# A nanobody against a Pseudomonas viridiflava helix bundle

The target was an MCP four helix bundle domain-containing protein from Pseudomonas viridiflava.

Target sequence: VNQAAQDMKENWMPSMRAASGMRFFAASYRLKENRHIAADTAQEKTQMEQEAVEARKQFETRLATYEHLLSDDTDRQLFNTVTTAWAAYLVVSKELFDLSRQGLENQARTL

Starting nanobody, numbered sequentially: QVQLQESGGGLVQAGGSLRLSCTVSGRISILGALGWFRQAAGKGREFVAAMDWSDGTTYHTDSVKGRFTISKDSAKNTMYLQMNSLKPEDTAVYYCAHAIVGTGDFDEDYFHNWGQGTQVTVSS

The two are predicted to dock like this:
Amino acid sequence: VNQAAQDMKENWMPSMRAASGMRFFAASYRLKENRHIAADTAQEKTQMEQEAVEARKQFETRLATYEHLLSDDTDRQLFNTVTTAWAAYLVVSKELFDLSRQGLENQARTL
Amino acid sequence: QVQLQESGGGLVQAGGSLRLSCTVSGRISILGALGWFRQAAGKGREFVAAMDWSDGTTYHTDSVKGRFTISKDSAKNTMYLQMNSLKPEDTAVYYCAHAIVGTGDFDEDYFHNWGQGTQVTVSS
Repeated sequence: VNQAAQDMKENWMPSMRAASGMRFFAASYRLKENRHIAADTAQEKTQMEQEAVEARKQFETRLATYEHLLSDDTDRQLFNTVTTAWAAYLVVSKELFDLSRQGLENQARTL
Repeated sequence: QVQLQESGGGLVQAGGSLRLSCTVSGRISILGALGWFRQAAGKGREFVAAMDWSDGTTYHTDSVKGRFTISKDSAKNTMYLQMNSLKPEDTAVYYCAHAIVGTGDFDEDYFHNWGQGTQVTVSS
């Protein structure tokens, strides 16, 4: 009982905070993609790209914190799944930003 | 937490060689990358080379391509930078750095863990 409570306090609560931060910054990143598509000027698109870079940096900082706090092999497997999905998403995201820059917003939206 | 320790720096004559080592403690993600950056006195930090941890793909900045080789020893959790045909302009503090996701974009802002650096000085 005391050991389980100690494990939750020291291990799982910081993990939950890291996961919440990751969700927030992934949503922030996607918002910048959508705003990039909707933007009317190259200057606005550049600003959205810069904000997306910052959101990615914040997401990856939390991802690194989460890895540090992993407690078992199941958590490790979930971490690897999230990391793989994020890397794949970033490849698609680069394509999305490129299409949006070229004025192909409908095509960017379908990615 | 990933901790990085560089070694192997020093003073060498132009045309000489050095091998830098970066020993990693802690766990690197399966899709992470380790990279080398350098900073000459009074200048910004610039990318030198990196290796994707999962598949071993390597990347080099143009100015060192053909002269520097990046490799790893997974059993020792160590990355190496073999520097051949050194020039005075290679003089810098060399940093090892870790990015938790490696996508071929090696802007220093994506590297969240850094070593303390090792000085490389190339005299003419």

All structures and binding effects described here were computed, not measured.

## CDR1 and the target surface around Thr83

The first variant changed two CDR1 residues, arginine 27 to serine and leucine 31 to tryptophan. Arg27 had rested against the target's like-charged Arg76, and Leu31 against its Thr83 and Thr84. Predicted binding underperformed the starting template. No reliable pose emerged, leaving the cause unclear.

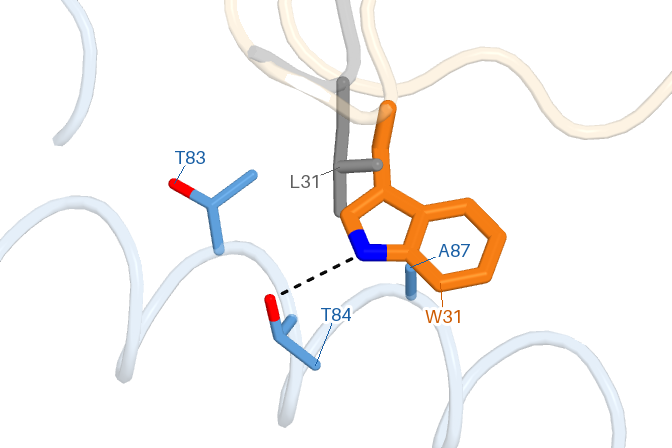
Leucine 31 to tryptophan, with the old side chain gray, the new one orange and the target's Thr83, Thr84 and Ala87 blue. Only one of the repeated predictions is pictured each time, with dashes for its possible hydrogen bonds; the text counts only contacts that most of the models share.

Next came leucine 31 to tyrosine, with isoleucine 100 to threonine and tyrosine 110 to glutamine in CDR3. Ile100 had lain against the target's Glu60, Leu63, Ala64 and Phe79, and Tyr110 against its Val53 and Arg56. Under these swaps, predicted affinity went down. The binding mode was uncertain, but both CDR3 swaps plausibly sacrificed nonpolar packing.

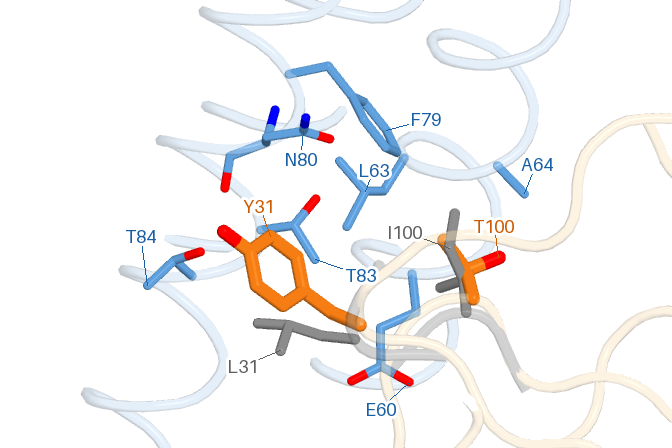
Leucine 31 to tyrosine and isoleucine 100 to threonine, laid onto the template's pose near the target's Glu60, Phe79 and Thr83.

Leucine 31 to phenylalanine was paired with alanine 99 to leucine, at a CDR3 position lacking steady target contact. Modelled binding improved, and this became the template. Phe31 spread across the target's Phe79, Asn80 and Thr83, a plausible seat for an aromatic ring, while Leu99 grazed its Arg56. Elsewhere, binder Ser29 and the Val101 backbone gained hydrogen bonds to target Glu67 and Arg56 respectively, and binder Asp105 formed a salt bridge with target Lys94. Binder Gln1 left target His68, and binder Arg27 stopped packing against target Arg76. Neither swap could claim sole credit.

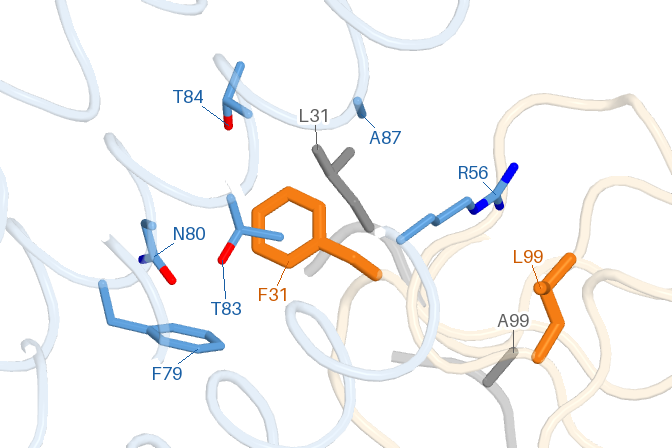
Leucine 31 to phenylalanine and alanine 99 to leucine, with the target's Arg56, Phe79, Asn80 and Thr83.

Phenylalanine 31 to proline and leucine 99 to methionine then came with glycine 102 to proline, where the glycine had just brushed the target's Ala87. Here the swaps lowered predicted affinity sharply. No placement was trustworthy; prolines may have distorted both loops, besides removing the ring.

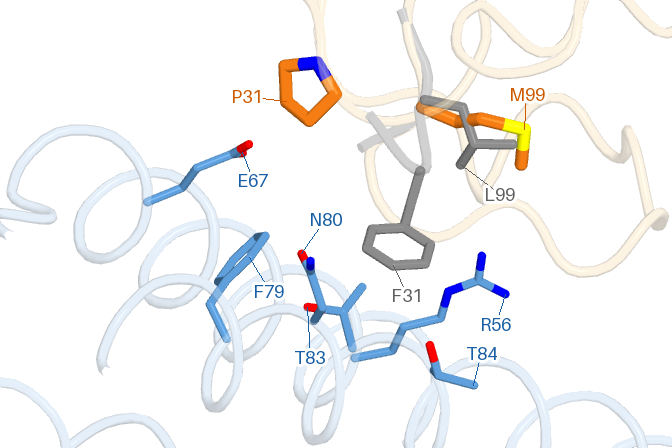
Phenylalanine 31 to proline and leucine 99 to methionine, laid onto the template's pose near the target's Arg56, Phe79 and Thr83.

## The polar contacts at Glu67, Lys57 and Lys94

Another variant combined serine 29 to lysine with phenylalanine 111 to tyrosine. Ser29 had hydrogen-bonded to the target's Glu67, and the CDR3 backbone at Phe111 to its Lys57. The bottom line was much poorer predicted binding. Lysine might have complemented the glutamate, but no dependable pose supported that pairing.

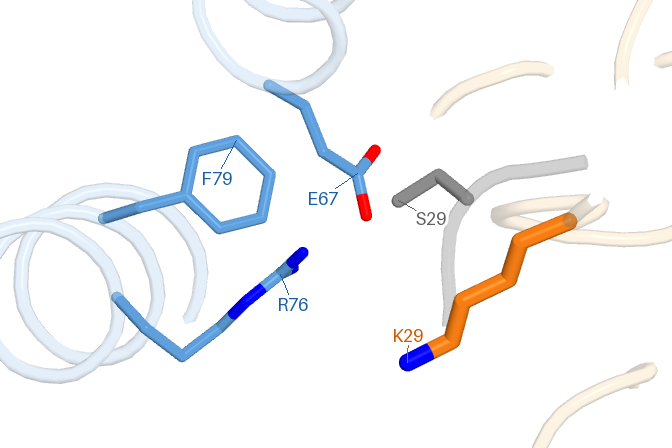
Serine 29 to lysine, laid onto the template's pose beside the target's Glu67, Arg76 and Phe79.

Glycine 102 to asparagine and tyrosine 110 to glutamate altered the residues beside the target's Ala87 and its Val53 and Arg56, respectively. For this variant, the modelled interface bound far worse. Its geometry was unresolved, though losing the tyrosine's packing was a possible cause.

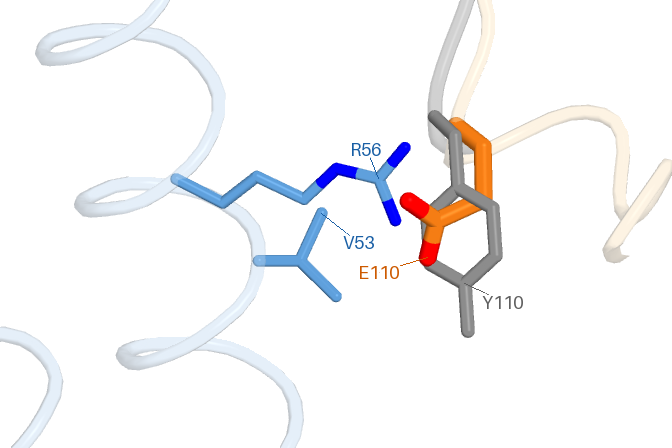
Tyrosine 110 to glutamate, laid onto the template's pose beside the target's Val53 and Arg56.

Isoleucine 30 to phenylalanine accompanied aspartate 105 to alanine. Ile30 had skimmed the target's Glu67 and Asn80, while Asp105 had paired with its Lys94. Predicted binding fell short of the template. Phe30 made a backbone hydrogen bond to target Glu67, but Ala105 held no lasting contact, so the lost salt bridge was a likely cost.

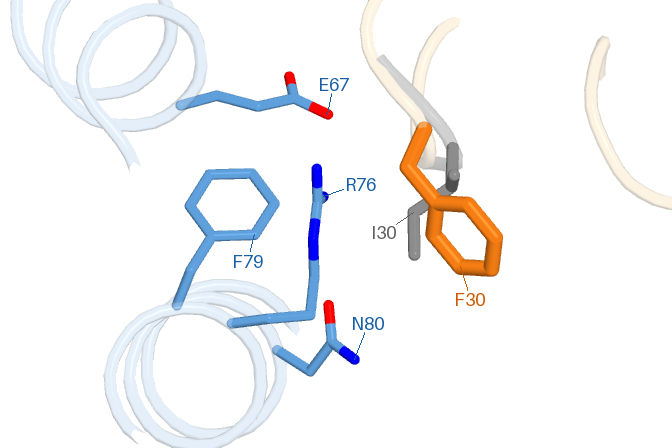
Isoleucine 30 to phenylalanine, with the target's Glu67, Arg76, Phe79 and Asn80.

Phenylalanine 31 to asparagine replaced the ring on the target's Phe79, Asn80 and Thr83, while phenylalanine 106 to leucine changed a CDR3 residue without steady target contact. Under this pair, computed affinity dropped steeply. The complex was poorly defined; a small amide may have been a poor substitute for the ring, or Phe106 may have supported its own loop.

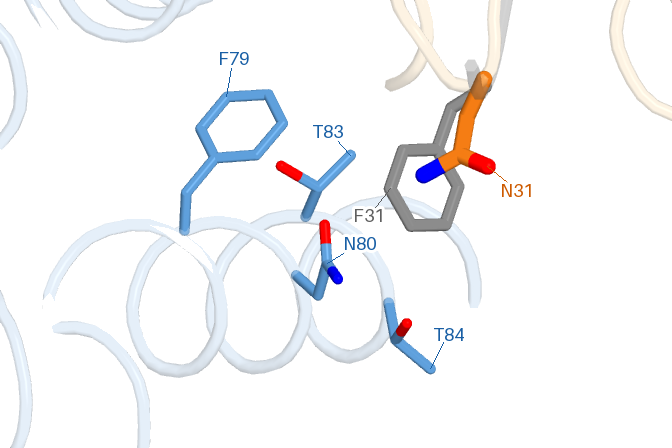
Phenylalanine 31 to asparagine, laid onto the template's pose near the target's Phe79, Asn80 and Thr83.

Arginine 27 to asparagine removed the positive charge near the target's Arg76, and phenylalanine 111 to tryptophan enlarged a residue whose backbone bonded to its Lys57. Predicted binding suffered badly, with no credible pose. Both variants enlarging Phe111 had now failed, hinting at limited room, although each carried another swap.

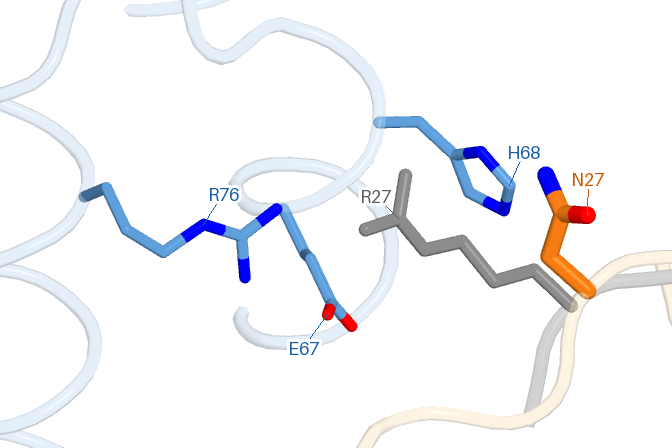
Arginine 27 to asparagine, with the target's Glu67, His68 and Arg76.

## CDR1, CDR2 and the loop beside Ala87

Phenylalanine 31 to leucine and glycine 102 to asparagine, at the contacts with target Thr83 and Ala87, were joined by aspartate 109 to serine. The Asp109 backbone in CDR3 had hydrogen-bonded to the target's Lys57. These swaps left predicted affinity about unchanged, and the template stayed. Leu31 kept only target Thr83, Asn102 made no steady contact, and Ser109 retained the bond, which needed no particular side chain. Asparagine at 102 was thus tolerable in this combination.

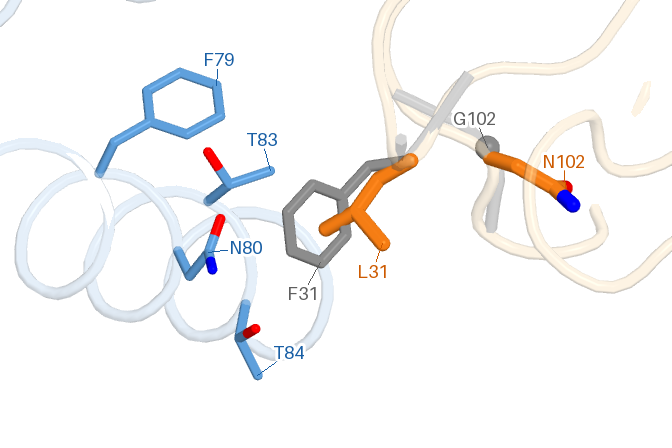
Phenylalanine 31 to leucine and glycine 102 to asparagine, with the target's Phe79, Asn80, Thr83 and Thr84.

Serine 29 to asparagine, phenylalanine 31 to tryptophan and aspartate 109 to serine revisited the contacts with target Glu67, Thr83 and Lys57. The result was far poorer modelled binding, without a convincing pose. Since Ser109 had just been tolerated, suspicion fell on CDR1, where tryptophan was perhaps too bulky.

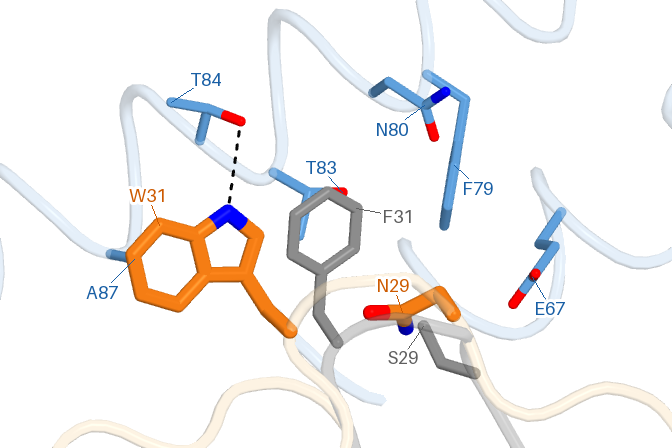
Phenylalanine 31 to tryptophan and serine 29 to asparagine, with the target's Glu67, Phe79 and Thr83.

Isoleucine 30 to serine, at the glancing contact with target Glu67 and Asn80, came with aspartate 52 to glutamate and serine 54 to asparagine, both at CDR2 positions without steady target contact. The interface was predicted to bind better, and this became the template. Ser30 hydrogen-bonded to target Glu67 through both backbone and side chain, while the CDR2 pair stayed uninvolved. A hydroxyl probably suited the carboxylate better than a hydrocarbon had, though the swap was not isolated.

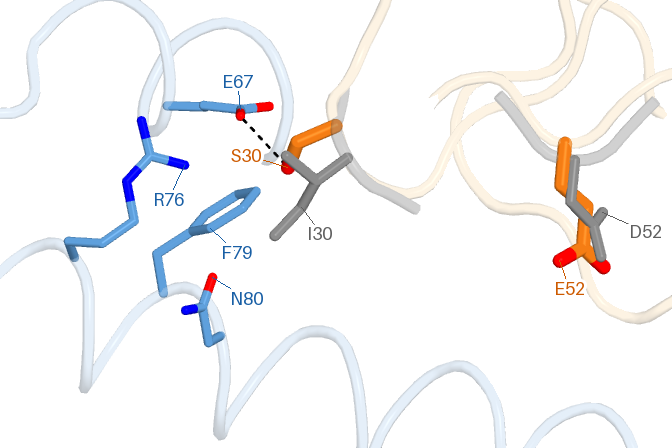
Isoleucine 30 to serine and aspartate 52 to glutamate, with the target's Glu67, Arg76, Phe79 and Asn80.

Aspartate 55 to serine changed another noncontacting CDR2 residue, alongside glycine 102 to serine beside the target's Ala87. This variant outperformed the template in predicted binding and replaced it. Ser55 remained off the interface and Ser102 still only brushed target Ala87, but binder Thr103 gained packing against target Val91. Serine may have steadied the loop; the swapped residues' own contacts did not explain the gain.

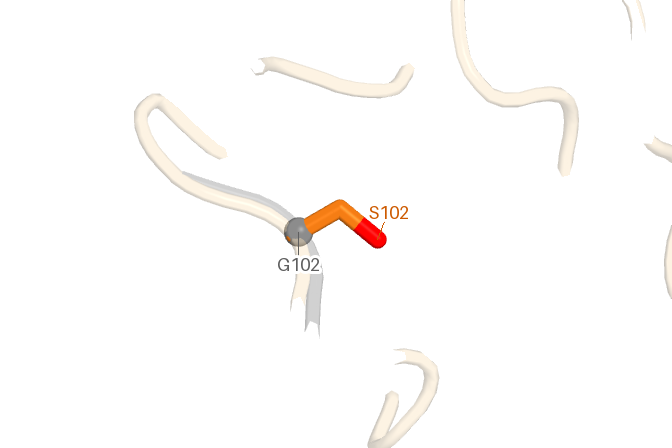
Glycine 102 to serine, with no target residue close enough to be drawn.

## The packing around Thr83 and Arg56

Phenylalanine 31 to leucine and aspartate 109 to serine were tried on this template, where the old residues still met target Phe79, Asn80 and Thr83, and target Lys57, respectively. Predicted affinity went down. Ser109 kept the backbone bond and binder Arg27 gained a salt bridge to target Glu67. However, Leu31 reached only target Thr83, which binder Val101 no longer touched, suggesting that thinner packing mattered here.

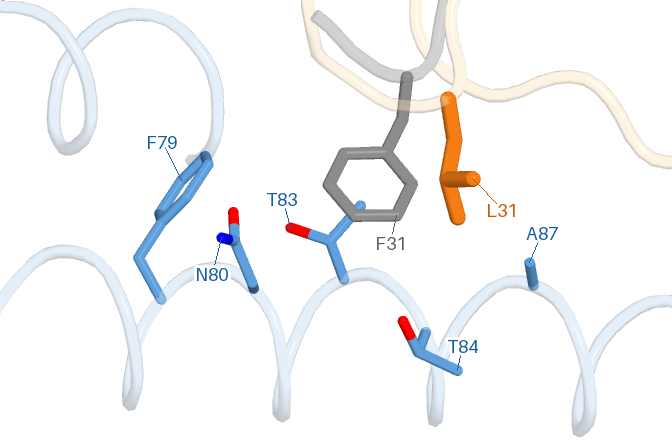
Phenylalanine 31 to leucine, with the target's Phe79, Asn80, Thr83, Thr84 and Ala87.

Isoleucine 100 to valine and tyrosine 110 to glutamate altered residues lying against target Glu60 and Ala64, and target Val53 and Arg56, respectively. Computed binding suffered. Glu110 formed salt bridges with target Arg56 and Lys94 but lost Val53, and Val100 lost target Ala64. Binder Val101 and Thr103 also slipped off target Thr83 and Ala87. The new charge pairs apparently could not repay the lost packing.

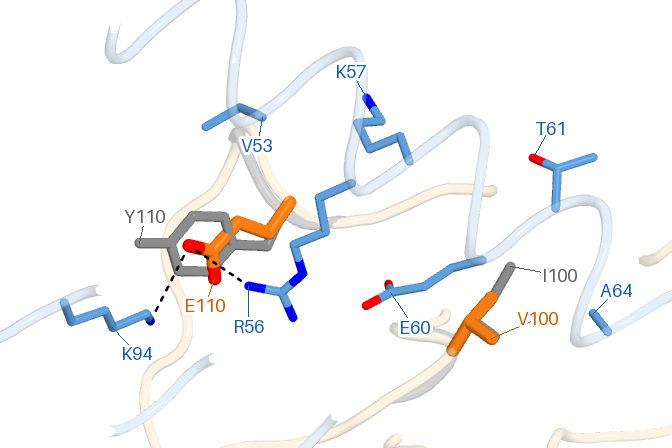
Tyrosine 110 to glutamate and isoleucine 100 to valine, with the target's Val53, Arg56, Glu60, Ala64 and Lys94.

Phenylalanine 31 to leucine was also paired with aspartate 109 to glutamate, again at the target's Thr83 patch and Lys57. These swaps lowered predicted affinity. Glu109 kept the backbone bond and reached target Val53, and binder Arg27 paired with target Glu67. But Leu31 again touched only target Thr83, binder Val101 lost that contact, and binder Ser30 lost its hydrogen bonds. The recurring losses implicated the missing ring, although leucine was never tested alone.

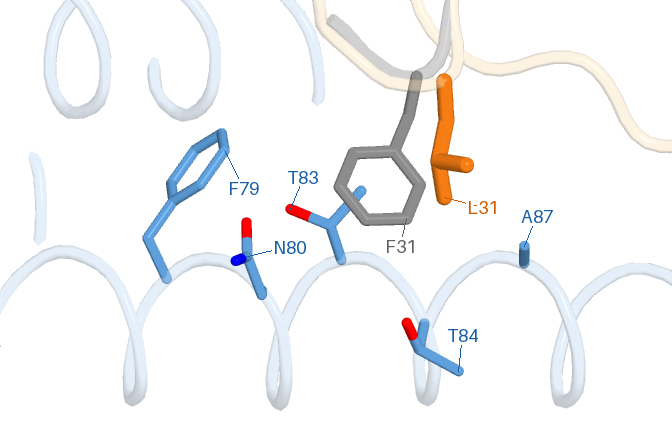
Phenylalanine 31 to leucine, shown against the target's Phe79, Asn80, Thr83 and Thr84.

## The whole interface

The best design carried Ser30, Phe31, Glu52, Asn54, Ser55, Leu99 and Ser102. It was predicted to bind far better than the start, with a confidently modelled interface.

Final sequence: QVQLQESGGGLVQAGGSLRLSCTVSGRISSFGALGWFRQAAGKGREFVAAMEWNSGTTYHTDSVKGRFTISKDSAKNTMYLQMNSLKPEDTAVYYCAHLIVSTGDFDEDYFHNWGQGTQVTVSS

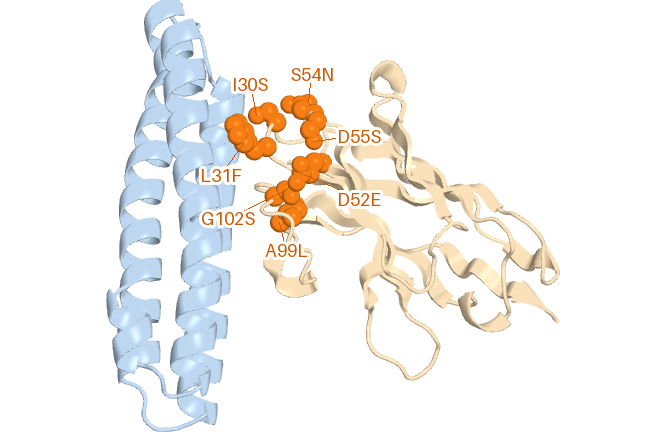
The final complex, with the target pale blue, the binder pale orange and the changed side chains as orange spheres.

In CDR1, the predictions favored a small hydrogen-bonding residue at 30 facing target Glu67, and phenylalanine at 31 across target Phe79, Asn80 and Thr83. In CDR3 they favored nonpolar Ile100 against target Glu60 and Ala64, Val101 against target Thr83, Trp86 and Ala87, and Thr103 against target Leu90 and Val91. An acid at binder 105 suited target Lys94, and an aromatic at binder 110 suited target Val53 and Arg56. Target Lys57 was held by the backbone of binder 109 and 111, and by binder His112.

With the caveat that swaps always came in groups, the predictions argued against tryptophan, tyrosine, asparagine or proline at binder 31, larger residues at 29 or 111, shrinking Ile100, and trading snug packing for extra salt bridges.